Designing a minibinder against bacterial ribosomal protein uL23

The binder covers a surface of uL23, a protein of the large ribosomal subunit, where helices, strands and a loose C-terminal tail come together. Aromatic and aliphatic side chains lie there among charged ones. All structures and binding outcomes described here come from computation, not experiment.

Target sequence: MTKEEAYKILRRPLITEKSTDLKEEFNKITFEVDRRANKIQIRKAVELIFNVSVEDVRTMNFKGKKVRMGRFQGKLPDWKKAIVTLKPGQKVEFFEGV

Starting binder sequence: SKIEEIRRILKEAREEYEKFKKGETSVKKIKELAREIGRKYLEGSEPAESVKDAMKLLKKRPTVKNANLVLIVLSMFLEKLKLQ

Backbone model:
């Protein structure tokens, strides 16, 4: 898997004020991912981009929200959420360094 | 270039983050640098909702974890720009 392919799978980190799991430093991190990506692809992408070992991946599918702009109606695309659990002692750090 | 400018600002934010981790400074400069990157891109081009969300957490709780989260979001954004 190339970094380009991995970034097509991992779209962006999802960040909420309510964290259900911050028991350990960055033990879990949540991403918006390509809706067609499976858990194996998501694991590989995270391990490649962040150079970490992944313990578990959970995914959830969400319907795109309906929107109105005056008389026009539309729908945002469906999306997938992935909750990635890192192995103990692993954490995600920014990766642009030395 | 745009990529080089973001890279320069992000490098400075990373250096400040390492000082913050050691207890040698506050999150103030990290927030200013992240805001500068956000302003340059949000004001004319690409929304960075993850940057906004991460900044909200950092403002509310100025912890090492939340500062790192801001840097992760910005780093991913920069890497995606390089791949375009």
């Amino acid at each position: 898997m190339t970094k380009e392919e991995a970034y097509k799978i991992l779209r962006r980190p999802l960040i909420t004020e309510k964290s259900t799991d911050l028991k350990e430093e960055f033990n879990k991190i949540t991403f918006e991912v390509d809706r067609r990506a499976n858990k194996i692809q998501i694991r590989k992408a995270v391990e490649l981009i962040f150079n970490v070992s992944v313990e578990d991946v959970r995914t959830m599918n969400f319907k795109g929200k309906k929107v109105r702009m005056g008389r026009f109606q539309g729908k945002l695309p469906d999306w997938k959420k992935a909750i990635v659990t890192l192995k103990p002692g692993q954490k995600v750090e920014f990766f642009e360094g030395v | 270039s745009k990529i080089e400018e973001i890279r320069r600002i992000l490098k400075e934010a990373r250096e400040e983050y390492e000082k913050f981790k050691k207890g040698e400074t506050s999150v103030k400069k990290i927030k200013e640098l992240a805001r500068e990157i956000g302003r340059k891109y949000l004001e004319g081009s690409e929304p960075a909702e993850s940057v906004k969300d991460a900044m909200k957490l950092l403002k509310k709780r100025p912890t090492v974890k939340n500062a790192n989260l801001v840097l992760i979001v910005l780093s991913m954004f920069l890497e995606k720009l390089k791949l375009q």

The 84-residue binder meets the target mainly through its third and fourth helices. Each variant makes one change to the parent, meaning the best design so far, and is compared with it.

Y17F, in the binder's first helix, leaves predicted affinity about the same. Tyrosine only grazes the target's Glu93, while phenylalanine rests against its Phe94. The new aromatic contact brings no clear benefit, and the parent keeps Tyr17.

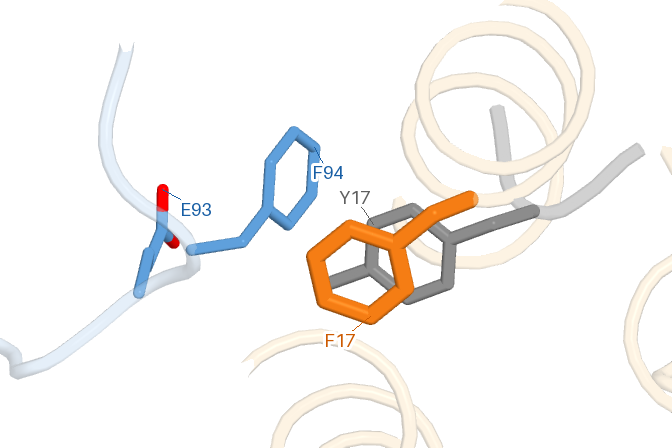
Y17F is shown with target Glu93 and Phe94, with the old side chain in gray, the new one in orange and target residues in blue. Throughout, dashed lines are the polar contacts of just the one model drawn; the text goes by what most predictions agree on, which may be fewer bonds.

E79D, in the fourth helix, is predicted to strengthen binding. Glutamate lies against the target's Tyr7 but brings its negative charge close to target Glu96. Aspartate, one carbon shorter, keeps the Tyr7 contact, adds a hydrogen bond to it and forms a salt bridge with target Lys3. Trading a like-charge neighbor for these partners probably outweighs the loss of a salt bridge between binder Arg7 and Glu96. This variant becomes the parent.

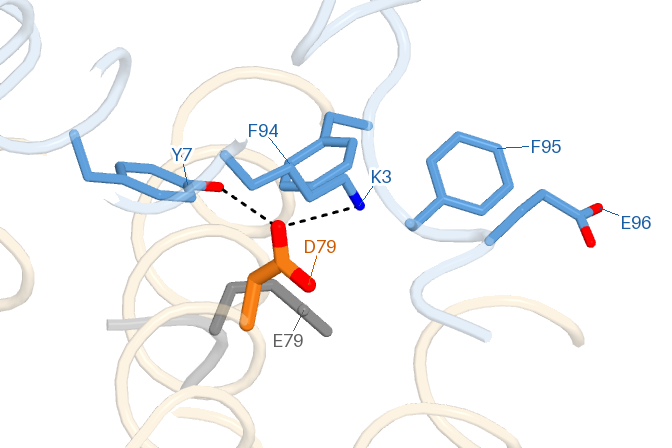
E79D is shown with target Lys3, Tyr7, Phe94, Phe95 and Glu96.

With D79V, at the same position, predicted affinity falls. Valine touches the target's Tyr7 and Val98 but can form neither the hydrogen bond to Tyr7 nor the salt bridge to Lys3. The site appears to reward a well-placed carboxylate more than nonpolar contact, and Asp79 stays.

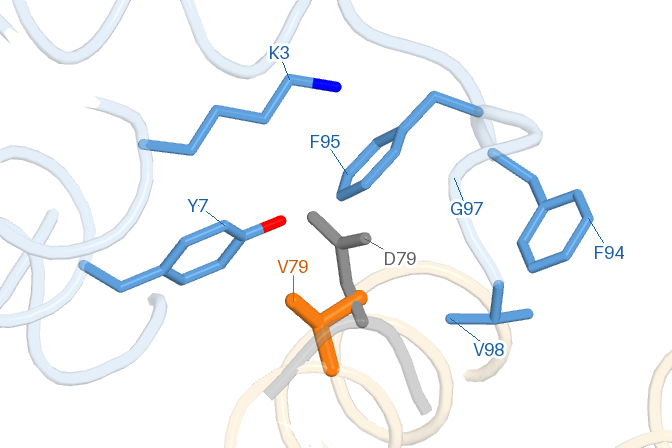
D79V is shown with target Lys3, Tyr7, Phe94, Phe95, Gly97 and Val98.

P47F, in the third helix, is predicted to boost binding. Proline makes no lasting contact with the target, whereas the phenylalanine ring reaches its Arg12 and Pro13. Both the long arginine side chain and the proline ring offer good surfaces for an aromatic group, which may explain the gain. Binder Ser50 also acquires a hydrogen bond to the Pro13 backbone, although binder Lys65 and Lys80 lose polar contacts. Phe47 is carried forward with Asp79.

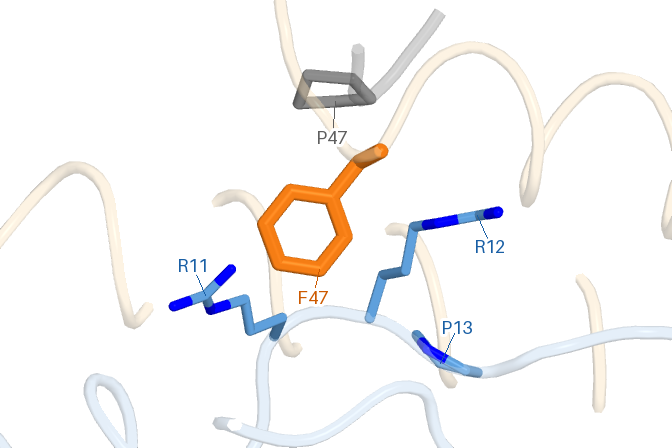
P47F is shown with target Arg11, Arg12 and Pro13.

E46I, in the neighboring binder loop, makes little difference to predicted binding. Glutamate only brushes the target's Arg11 and Arg12, and isoleucine settles against both. Closer packing may be offset by removing an acid from a positive patch. The parent retains Glu46.

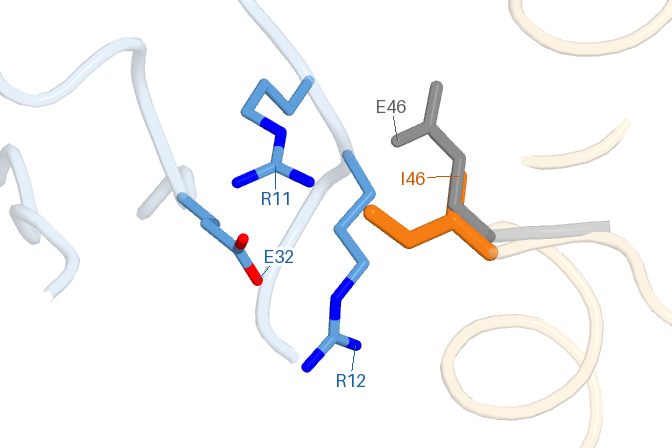
E46I is shown with target Arg11, Arg12 and Glu32.

K60H, in the third helix, also leaves predicted affinity essentially level. Lysine forms a salt bridge with the target's Glu17, which the shorter, mostly neutral histidine hardly reaches. That ion pair seems to contribute little, as is common where water competes for the charges. Lys60 remains.

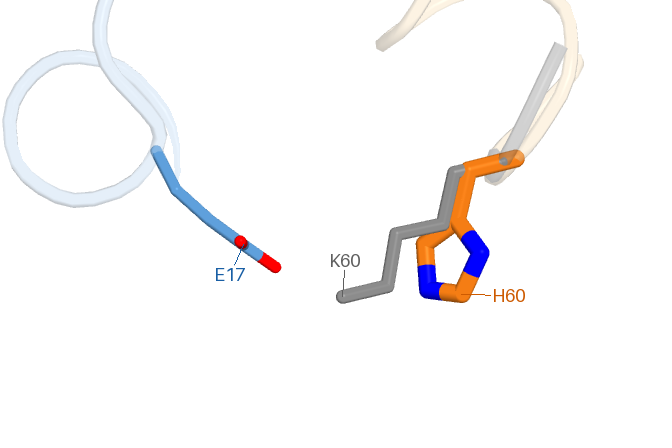
K60H is shown with target Glu17.

K80R, in the fourth helix, is predicted neither to strengthen nor to weaken binding appreciably. Both side chains lie against the target's Tyr7, and arginine also puts its charge near target Arg11, at no evident cost. Either long basic residue seems to serve, and Lys80 is kept.

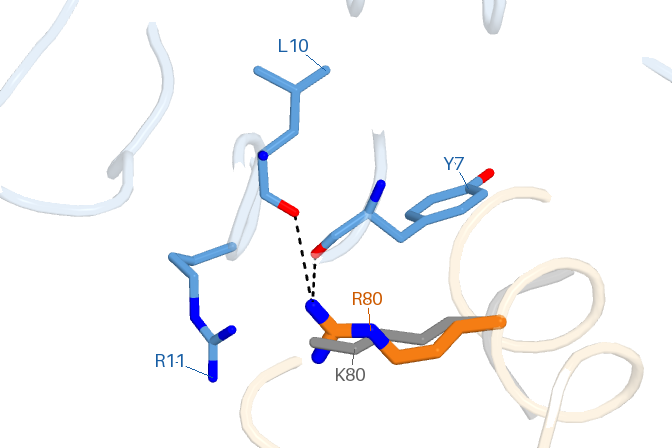
K80R is shown with target Tyr7, Leu10 and Arg11.

K65E, in the same helix, is predicted to stabilize the complex. Lysine has only glancing contact with the target's Glu24 and Phe26. Glutamate sits against Glu24, putting like charges together, so the local contacts do not explain the result. Elsewhere, binder Glu46, Glu49 and Leu69 gain contacts with target Arg11, Arg12 and Thr20, respectively, while binder Asn68 loses a hydrogen bond to the backbone of target Val92. The binder may be seating itself differently. The new parent carries Phe47, Glu65 and Asp79.

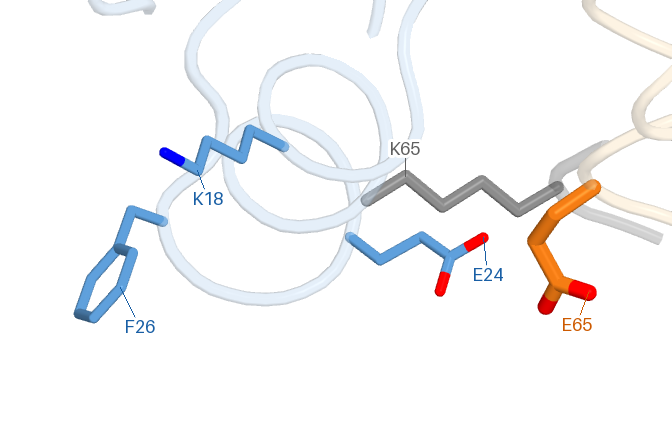
K65E is shown with target Lys18, Glu24 and Phe26.

R61K, in a binder loop, has no appreciable effect on predicted affinity. Neither residue holds a contact with the target, and the positive charge is conserved, so the interface has little to respond to. Arg61 stays.

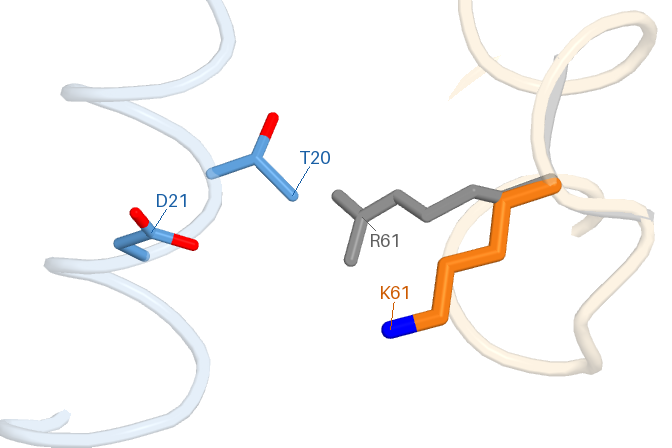
R61K is shown with target Thr20 and Asp21.

F47T, in the third helix, is predicted to diminish binding. The small, polar threonine gives up the ring's contacts with the target's Arg12 and Pro13, and binder Glu46, Glu49 and Ser50 lose packing nearby. Since proline also fails to engage the target here, the reach and broad face of phenylalanine probably matter. The parent keeps it.

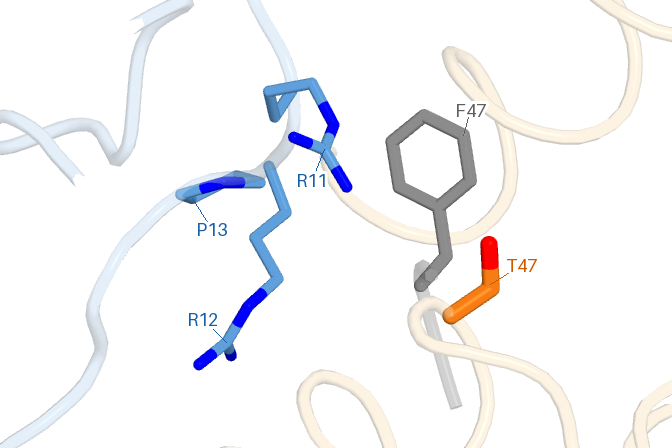
F47T is shown with target Arg11, Arg12 and Pro13.

M76V, in the fourth helix, is predicted to weaken binding. Methionine fits among the target's Tyr7, Pro13, Phe31, Phe50 and Phe95, while valine reaches only Pro13 and Phe50. A long, flexible side chain can follow the contours of this aromatic pocket, and a short, branched one probably leaves it underfilled. Met76 is retained.

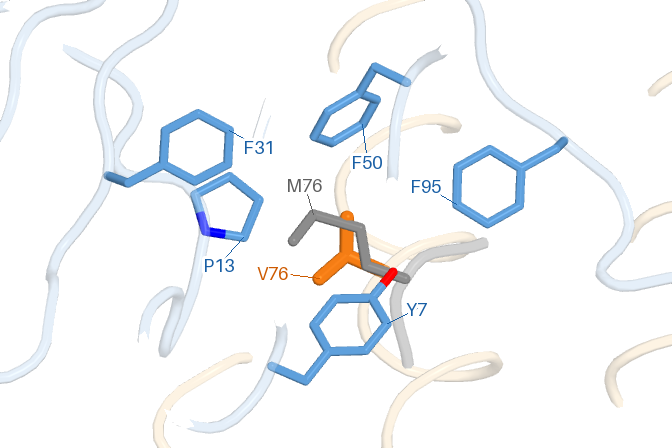
M76V is shown with target Tyr7, Pro13, Phe31, Phe50 and Phe95.

Predicted affinity falls with S50R, in the third helix. Serine hydrogen-bonds to the target's Arg12 and to the backbone of its Pro13. Arginine keeps the backbone bond, touches target Ile15 and forms a salt bridge with target Glu32, but it replaces the Arg12 hydrogen bond with a like-charge encounter. Binder Phe47 also loses contact with Pro13. Repulsion and bulk seem to cost more than the new ion pairs here and elsewhere return, and the binder keeps Ser50.

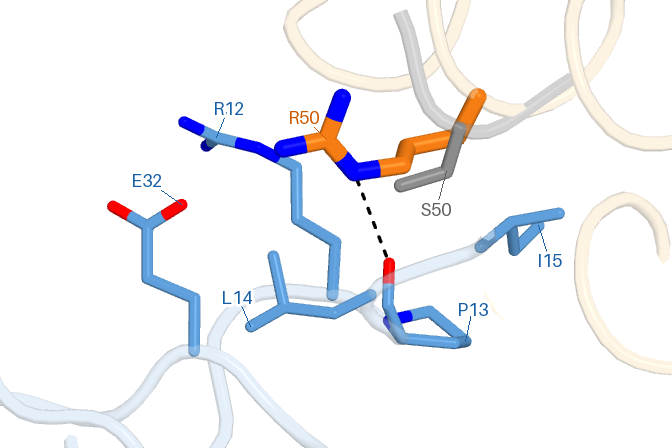
S50R is shown with target Arg12, Pro13, Leu14, Ile15 and Glu32.

S75N, in the fourth helix, is predicted to destabilize the complex. Serine sits against the target's Phe95 and hydrogen-bonds to its backbone. The larger asparagine loses that bond and lies against target Phe94 instead. Binder Arg14 and Met76 also lose their contacts with Phe95, suggesting a disturbed fit to the target's tail. Ser75 remains.

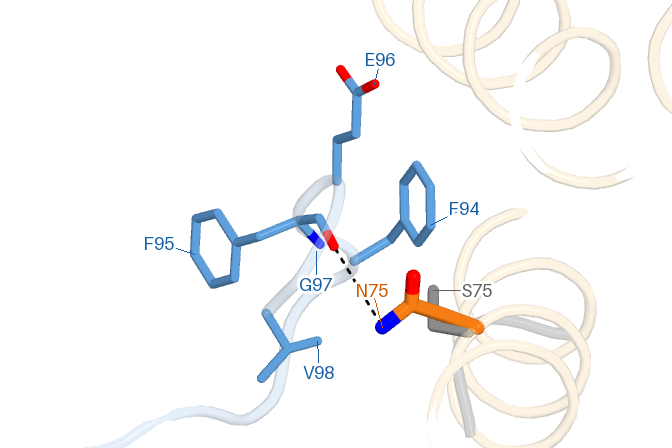
S75N is shown with target Phe94, Phe95, Glu96, Gly97 and Val98.

N68R, earlier in that helix, is predicted to diminish binding. In the parent, asparagine hydrogen-bonds to the backbone of the target's Phe94. Arginine touches Phe94 without making that bond and brings positive charge near target Lys23 and Lys91. Binder Leu69 and Ile72 lose some packing too. The missing bond and the repulsion could both contribute, and Asn68 is kept.

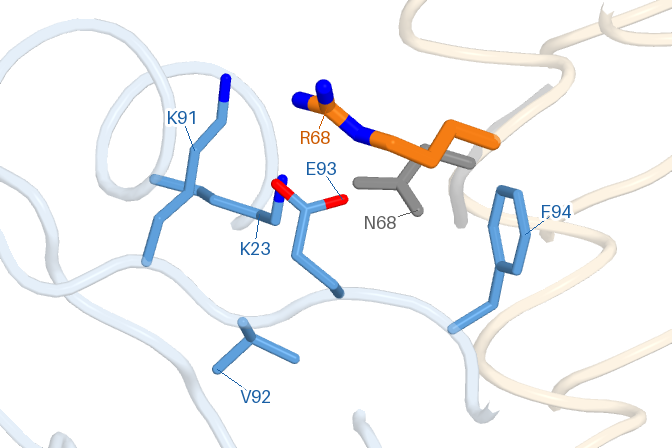
N68R is shown with target Lys23, Lys91, Val92, Glu93 and Phe94.

S75A, also in the fourth helix, is predicted to weaken binding. Alanine still touches the target's Phe95 but has no hydroxyl to bond with its backbone. Binder Ile72 loses contact with target Phe50 and Phe94, and new contacts with target Glu93 do not make up the difference. Both a larger and a smaller replacement lose the backbone bond, which points to the serine hydroxyl as the useful feature. The parent is unchanged.

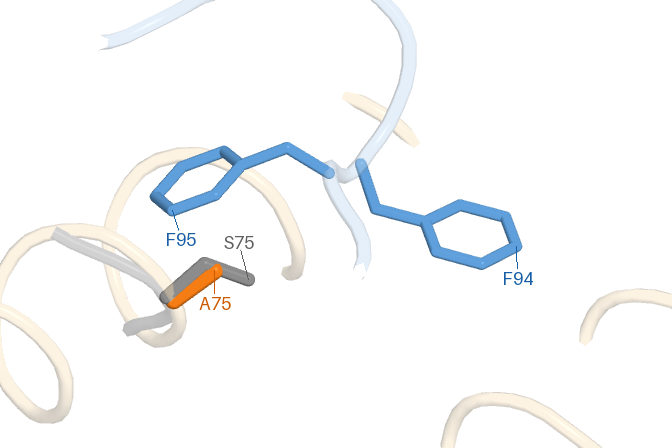
S75A is shown with target Phe94 and Phe95.

With L57M, in the third helix, predicted affinity holds roughly steady. Leucine rests on the target's Glu17, and methionine extends that contact to its Thr20. This polar surface seems to accept either nonpolar side chain, and Leu57 stays.

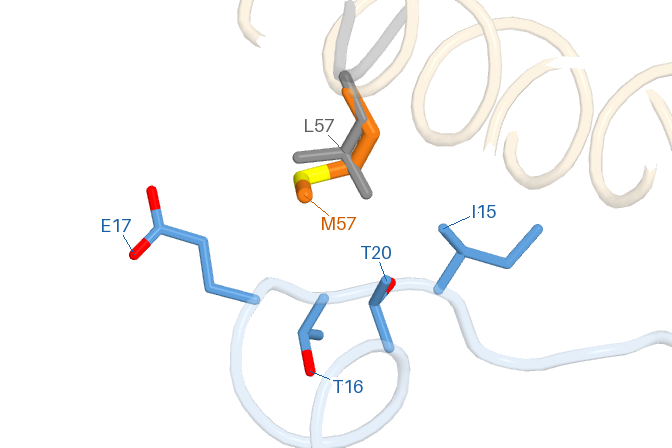
L57M is shown with target Ile15, Thr16, Glu17 and Thr20.

The best design overall combines E79D, P47F and K65E. It is predicted to bind far more strongly than the starting binder, and its interface is modelled with confidence.

Final binder sequence: SKIEEIRRILKEAREEYEKFKKGETSVKKIKELAREIGRKYLEGSEFAESVKDAMKLLKKRPTVENANLVLIVLSMFLDKLKLQ

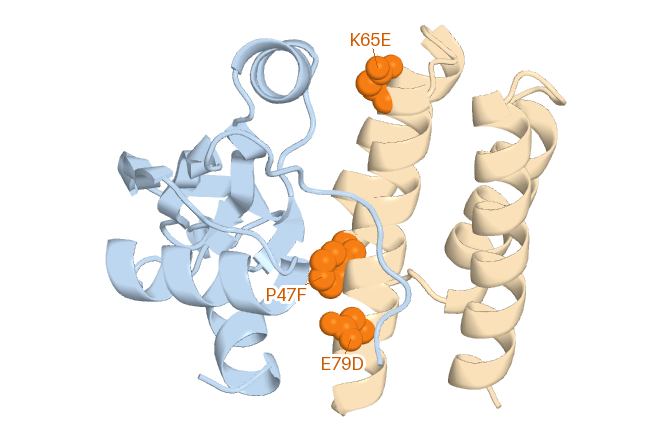
The whole final complex is shown with the target in pale blue, the binder in pale orange and the side chains that differ from the start as orange spheres.

The predictions favor a binder with a long, nonpolar side chain, such as Met76, in the target's pocket of Tyr7, Pro13, Phe31, Phe50 and Phe95. Binder Leu69, Ile72 and Val73 extend this nonpolar face, though none is varied here. Around it, they favor an aromatic ring at binder position 47 over the target's Arg12 and Pro13, and a short acid at 79 to meet its Lys3 and Tyr7. Compact hydrogen-bonding residues suit the target's exposed backbone, with binder Ser50 at Pro13, Asn68 at Phe94 and Ser75 at Phe95. Glutamate is preferred to lysine at binder position 65, for reasons that remain unclear, while positions 17, 46, 57, 60, 61 and 80 tolerate the replacements tried.

The predictions argue against shortening the binder's side chains at 47 or 76, removing the acid at 79, replacing the serine at 75, or placing arginine at 50 or 68, where it faces the target's own positive charges.